Student: The target is a peptidylprolyl isomerase, with this sequence: MTVPELEGLQIEVTGEGSGPETKRGDTIKVHYKGTLTNGKKFDSSYDRNEPLGFTVGSGQVIKGWDEGLLGMKVGEKRKLTIQPHLAYGNRAVGGVIPANSTLIFETELVKIN

The starting nanobody is: EVQLVESGGGLVQPGGSLTLSCAASGFIKRFNYNAWYRQAPGKKRELVAGIDFYGNTEYADSVKGRFTISRDNAKNSVYLQMNSLRAEDTAVYYCAAWSLPLLPDSGSAYWGQGTLVTVSS

The two are predicted to dock like this:
């Protein structure tokens, strides 16, 4: 059993990166593919050719991302499995994410600052 | 930074139609999700319609069959076609954009200034 640093967040490193690690307050760019537990894709930054930029640890993204993308190196890949309370909770979102959904993100750190 | 500017609001009679437009100053395709919200006086802001990058749409029950959302990535614009308008559709309409890991309520989504739609009864 994986014991995540935050209850409801499972982090699996799926590719190695190098260099400095992300910390709270860094502005980072991340490629991702998001799916439901049944495999249905709801978003992919690769499909849009646009990595998502945000300040990690600042509340700009779901909690599972703010916590799950800390300590990450450029080029590193992580699979995040995020329970609803660290995602959108009981809210249905985007026409494709039902209420109380567990979300799976395959992520790749593109850039820090 | 992306700015969203709504237009197309106005006064219309019941049964009439309006097309709202939301123009973005940046690449609208960088966002997975675009939506129209509305807020009538004394009421909470509510989702009217949403569309994702893949064309999946959602609508509030009160507007299904009457309103259609669309997105034109080449023109960096999102549209709301409103048909068969009713008095209860009177509200300020806001367009919003974000990508799904972003939280729209935390100030990380982009919102327009709003455009007023008045349906006279």
């Amino acid at each position: 059993m994986t014991v995540p640093e935050l209850e409801g967040l499972q982090i699996e490193v799926t590719g190695e990166g190098s260099g400095p690690e992300t910390k709270r307050g860094d502005t980072i760019k991340v490629h991702y593919k998001g799916t439901l537990t049944n495999g249905k894709k709801f978003d992919s930054s690769y499909d849009r050719n646009e990595p998502l930029g945000f300040t990690v640890g600042s509340g700009q993204v779901i909690k599972g991302w703010d916590e799950g993308l800390l300590g990450m190196k450029v080029g590193e890949k992580r699979k995040l499995t995020i329970q609803p309370h660290l995602a959108y909770g009981n809210r249905a979102v985007g026409g494709v994410i039902p209420a109380n959904s567990t979300l799976i993100f395959e992520t790749e750190l593109v850039k820090i600052n | 930074e992306v700015q969203l500017v709504e237009s197309g609001g106005g006064l219309v009679q019941p049964g009439g139609s309006l097309t709202l437009s939301c123009a973005a100053s940046g690449f609208i395709k960088r966002f997975n999700y675009n939506a129209w919200y509305r807020q009538a006086p004394g009421k909470k802001r509510e989702l009217v319609a949403g569309i994702d990058f893949y064309g999946n749409t959602e609508y509030a029950d009160s507007v299904k069959g009457r309103f259609t959302i669309s997105r034109d990535n080449a023109k960096n614009s999102v549209y709301l076609q409103m048909n068969s308008l009713r008095a209860e559709d009177t509200a300020v309409y806001y367009c919003a954009a974000w990508s799904l890991p972003l939280l729209p309520d935390s100030g990380s989504a982009y919102w327009g200034q709003g455009t007023l739609v008045t349906v006279s009864s």

Where does it sit?

Tutor: Its CDR3 enters a pocket lined by target Tyr32, Leu52, Trp65 and Phe105, while CDR1 and CDR2 meet a charged patch around target Asp43, Asp47 and Arg48 and the loop around Gly94. Numbering is sequential along each chain. All structures and outcomes here are computed predictions, not measurements.

Student: What does the candidate with nanobody mutations S99N/P101L do?

Tutor: Ser99 only grazes the target, while Pro101 occupies the pocket. Predicted affinity is higher, making this the baseline. Asn99 hydrogen-bonds to target Tyr32, and Leu101 meets the same pocket walls as proline. The new bond or better hydrophobic filling could be responsible.

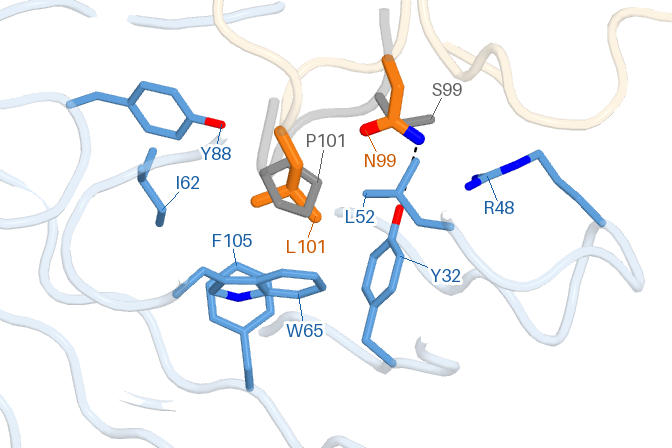
S99N/P101L near target Tyr32 and Trp65, with old side chains gray, new ones orange and target residues blue. Throughout, dashed lines are the polar contacts of just the one model drawn; a bond that most other predictions lack is treated as absent in the text.

Student: And Y54E/L101M?

Tutor: Tyr54 lies against target Lys41 and Asp43 and hydrogen-bonds to Asp47 and the Ser44 backbone; Leu101 fills the pocket. The pair is expected to hurt. Met101 keeps the pocket contacts, so suspicion falls on Glu54, which pairs with target Lys41 but loses those hydrogen bonds and approaches negatively charged Asp47.

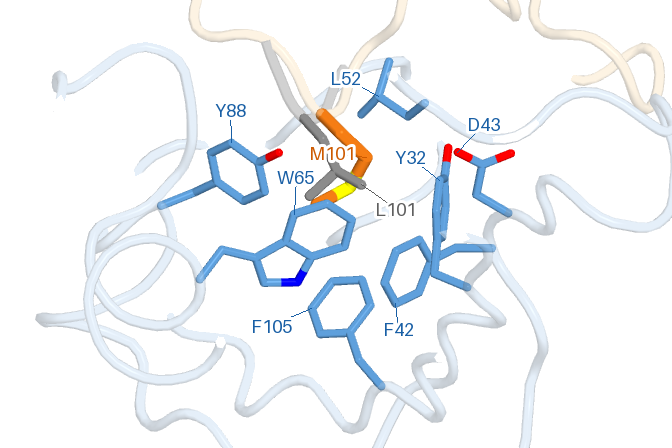
L101M among target Tyr32, Leu52, Trp65 and Phe105.

Student: What about E58H/L103M?

Tutor: Glu58 hydrogen-bonds to the target's Gly95 backbone, and Leu103 rests along target Gln60, Val61 and Ile62. Predicted affinity is lower. Met103 preserves leucine's contacts, whereas His58 loses hold of the loop, the likelier cause.

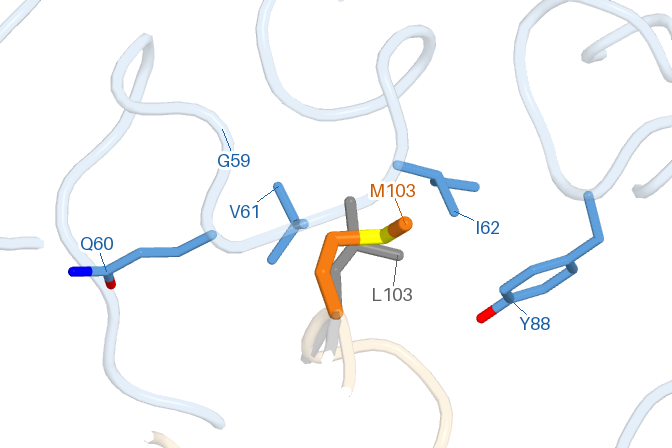
L103M beside target Gln60, Val61 and Ile62.

Student: How does N32D fare?

Tutor: Asn32 hydrogen-bonds to target Asp43, and the mutation is expected to hurt. The pose shifts and Asp32 gains a salt bridge to target Arg48, but repulsion from Asp43 probably outweighs it.

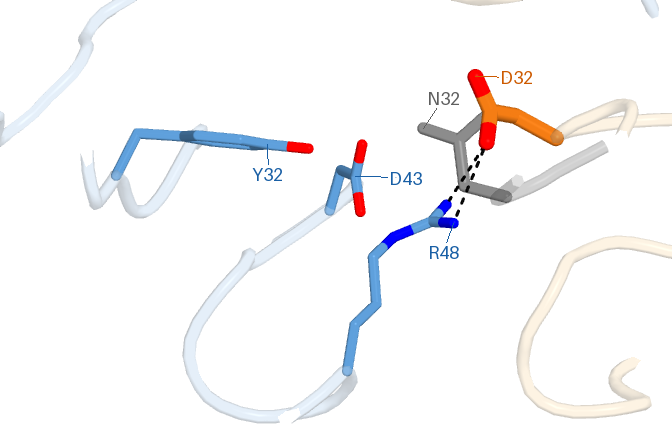
N32D near target Asp43 and Arg48.

Student: What happens with L101R?

Tutor: Leu101 sits among the pocket's aromatic rings. With arginine, predicted affinity is far lower. In a shifted pose, Arg101 lies outside the pocket, by target Arg48 and Glu50, probably because burying its charge is too costly.

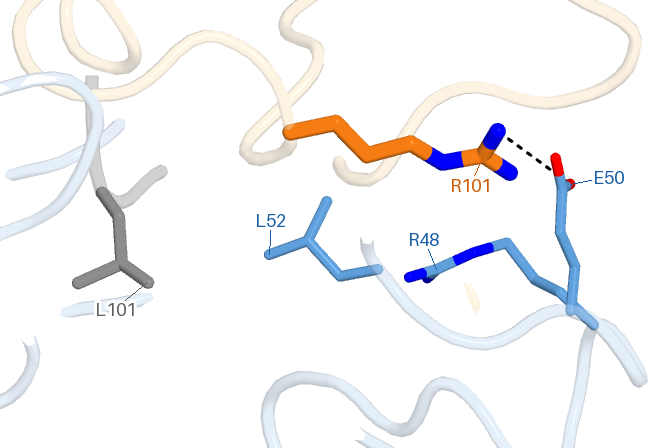
L101R near target Arg48, Glu50 and Leu52, with the old binder laid onto the new pose.

Student: And F53W?

Tutor: Phe53 leans on target Asp47 and Arg48. Predicted affinity is about the same, so phenylalanine stays. Trp53 touches only Arg48, and its larger ring seems to add nothing.

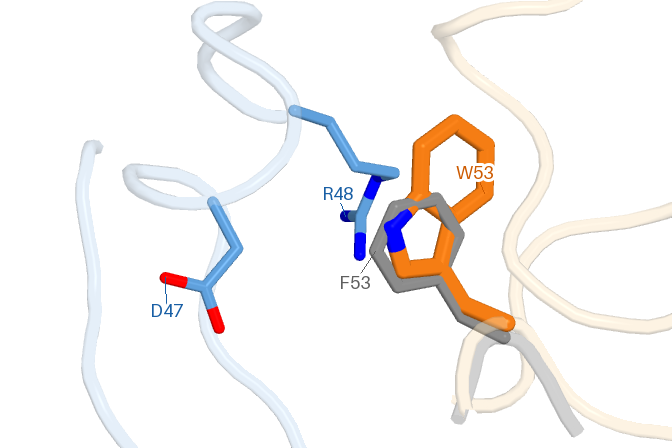
F53W beside target Asp47 and Arg48.

Student: What of E58L/L103N?

Tutor: Glu58 holds target Gly94 and Gly95, and Leu103 spans target Gln60 to Ile62. Predicted affinity hardly changes, and the baseline stands. Leu58 still touches Gly95, and Asn103 keeps the backbone hydrogen bond to Gln60, which may be enough.

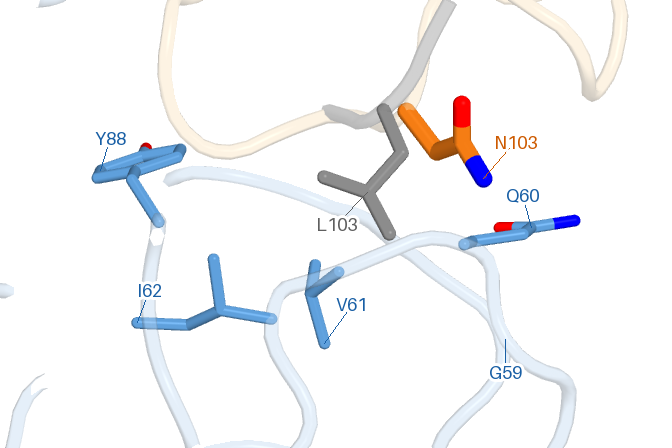
L103N beside target Gln60, Val61 and Ile62.

Student: What does Y54H do?

Tutor: Tyr54 hydrogen-bonds to target Ser44 and Asp47. Histidine is expected to hurt. It only brushes the patch, presumably too short to reach the partners of tyrosine's hydroxyl.

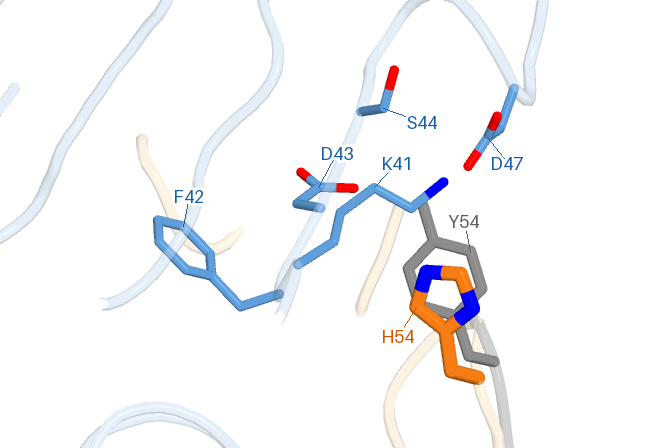
Y54H near target Asp43, Ser44 and Asp47.

Student: And R30H/Y33H?

Tutor: Arg30 skims target Arg48 and Glu50, while Tyr33 covers target Gly94. This candidate has lower predicted affinity. His30 remains peripheral and His33 still meets Gly94. Some contacts change elsewhere, but no clear cause emerges.

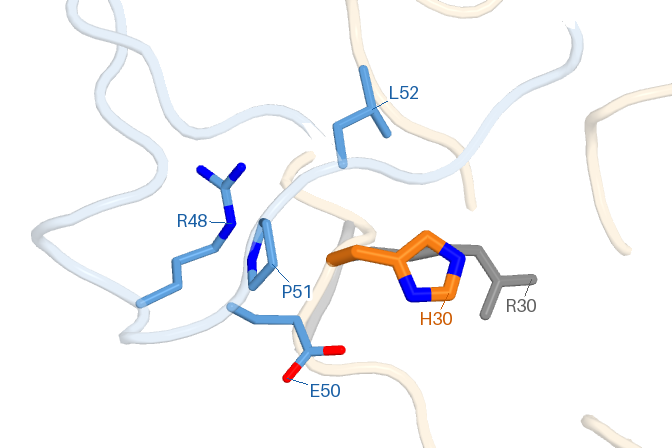
R30H near target Arg48 and Glu50.

Student: How about L102F?

Tutor: Leu102 touches target Leu52. The mutation is expected to help and joins the baseline. Phe102 also reaches target Phe54, Gln60 and Val61, and Leu101 gains a backbone hydrogen bond with target Ile62. The broad ring likely covers this largely hydrophobic surface better.

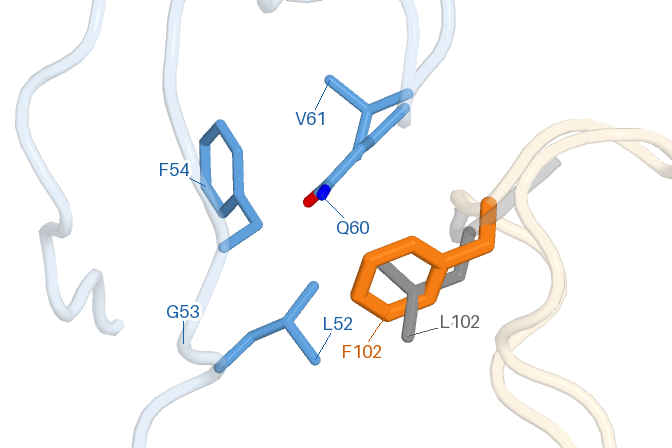
L102F among target Leu52, Phe54, Gln60 and Val61.

Student: And P104E?

Tutor: Pro104 has no lasting target contact. Predicted affinity is essentially unchanged, so proline stays. Glu104 forms a salt bridge with target Arg91, but such pairs often gain little when water competes for both charges.

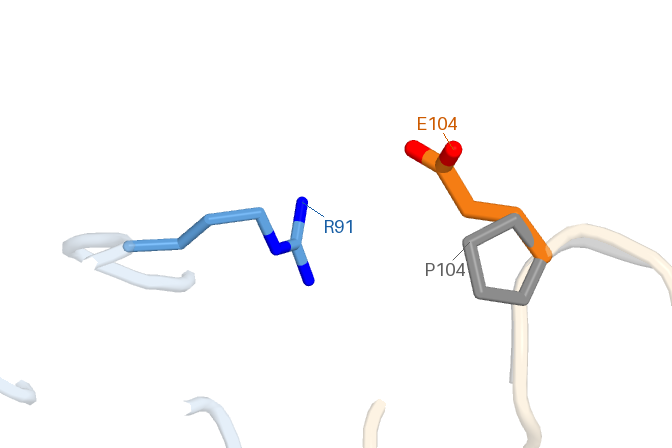
P104E beside target Arg91.

Student: What comes of R30S/D52N?

Tutor: Arg30 grazes target Arg48, Glu50 and Leu52, and the binder's Asp52 grazes target Val96. Predicted affinity is higher, and both mutations enter the baseline. Ser30 settles against target Leu52, Asn52 stays marginal, and the binder's Ser108 gains a hydrogen bond to target Gln60. The interface may fit better overall, though neither mutation can be credited alone.

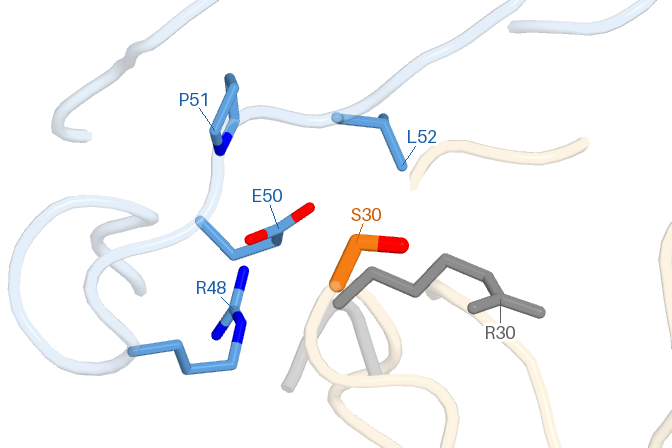
R30S near target Arg48, Glu50 and Leu52.

Student: What about Y54S?

Tutor: Tyr54 still contacts target Asp43, Ser44 and Asp47. Serine gives lower predicted affinity. It makes no stable contact, suggesting that the hydroxyl needs the ring to carry it to the target.

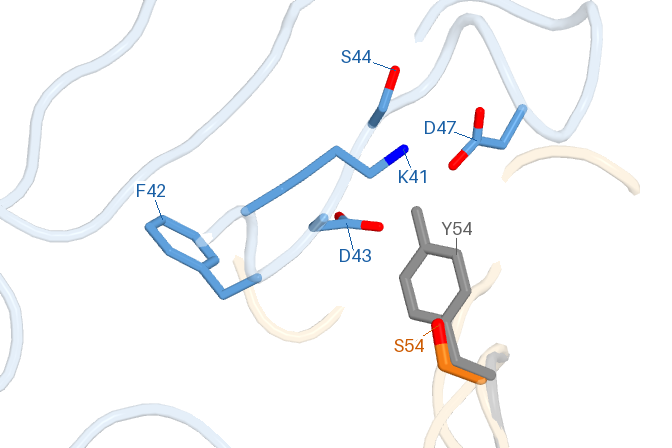
Y54S near target Asp43, Ser44 and Asp47.

Student: And N32W?

Tutor: Asn32 has its hydrogen bond to target Asp43. Tryptophan is expected to hurt badly. It touches target Phe42, Asp43, Gly94 and Val96, but the binder's Lys29 and Ser30 lose contacts, so its bulk may unseat CDR1.

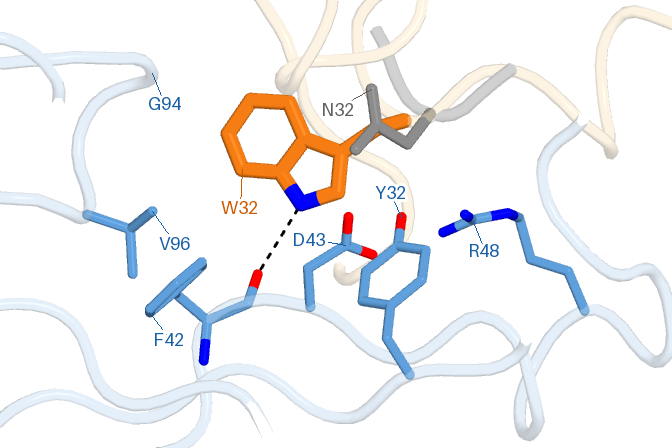
N32W among target Phe42, Asp43, Gly94 and Val96.

Student: How does N32D/S108L do?

Tutor: Asn32 and Ser108 hydrogen-bond to target Asp43 and Gln60, respectively. Predicted affinity comes out lower. Both replacements touch the same partners without those bonds. Repulsion between Asp32 and Asp43 is plausible, though Leu108 may contribute.

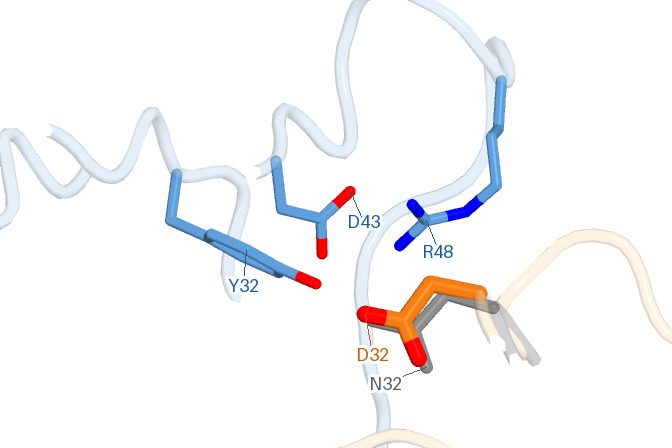
N32D near target Tyr32, Asp43 and Arg48.

Student: And F102V/A109V?

Tutor: Phe102 covers target Leu52, Gln60 and Val61, while Ala109 has no steady partner. Together the mutations are expected to hurt. Val102 scarcely reaches that surface and Val109 stays unengaged, which points to the lost ring.

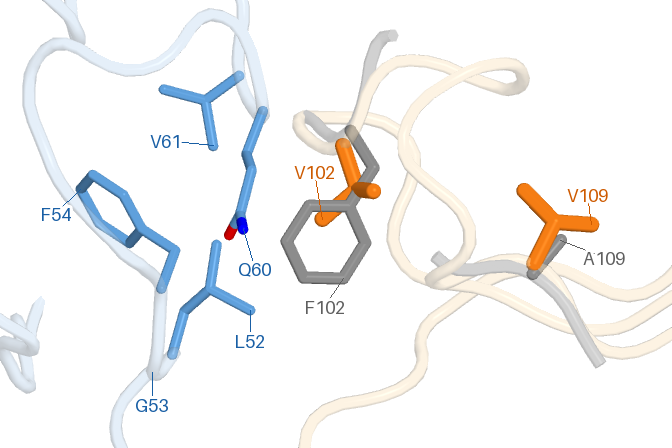
F102V/A109V with target Leu52, Gln60 and Val61.

Student: What about N32D/G107D?

Tutor: Asn32 bonds to target Asp43, and Gly107 makes no regular contact. Predicted affinity is lower. Asp107 finds no partner, while Asp32 again puts a like charge beside Asp43, the probable cause.

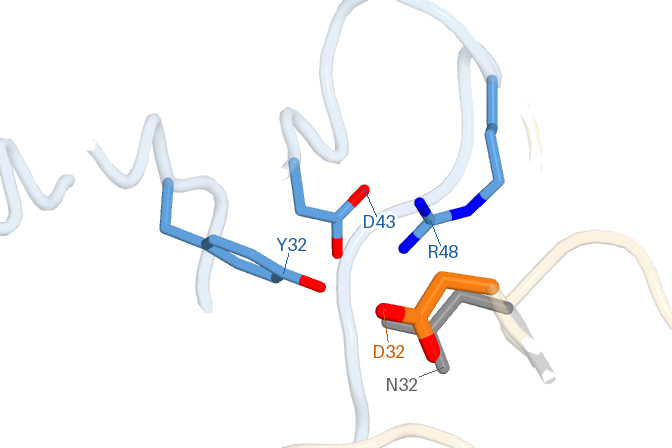
N32D beside target Asp43 and Arg48.

Student: Which design is best overall?

Tutor: The one carrying R30S/D52N/S99N/P101L/L102F, with a confidently modelled interface and far higher predicted affinity than the start: EVQLVESGGGLVQPGGSLTLSCAASGFIKSFNYNAWYRQAPGKKRELVAGINFYGNTEYADSVKGRFTISRDNAKNSVYLQMNSLRAEDTAVYYCAAWNLLFLPDSGSAYWGQGTLVTVSS

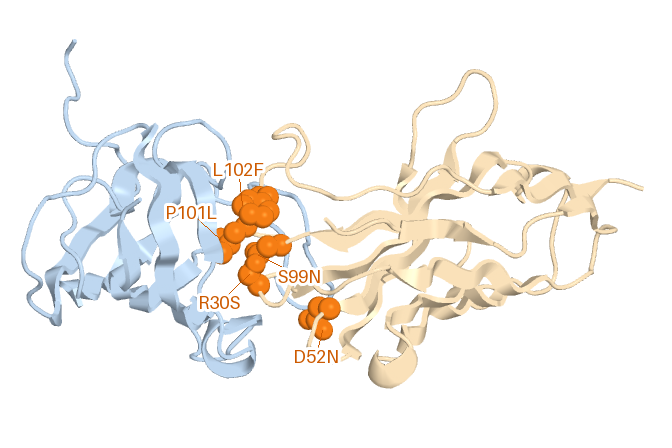
The final complex, with the target pale blue, the binder pale orange and side chains that differ from the start as orange spheres.

Student: So what does this target want from a binder?

Tutor: The predictions favor a hydrophobic CDR3 tip, with leucine at 101 in the aromatic pocket and phenylalanine at 102 over target Leu52 and Val61. Beside them, Asn99 hydrogen-bonds to target Tyr32, and position 103 holds target Gln60 through its backbone, seemingly with some freedom of side chain.

At the target's acidic patch, they favor neutral hydrogen-bond donors of suitable length: compact asparagine at binder position 32 and long-reaching tyrosine at 54. Position 58 appears to need contact with the target's glycine loop, and Ser30 and Asn52 are supported only as a pair.

They argue against arginine at 101, negative charge or great bulk at 32, shorter side chains at 54, and probably a small one at 102. An added salt bridge or a larger ring does not by itself mean higher predicted affinity.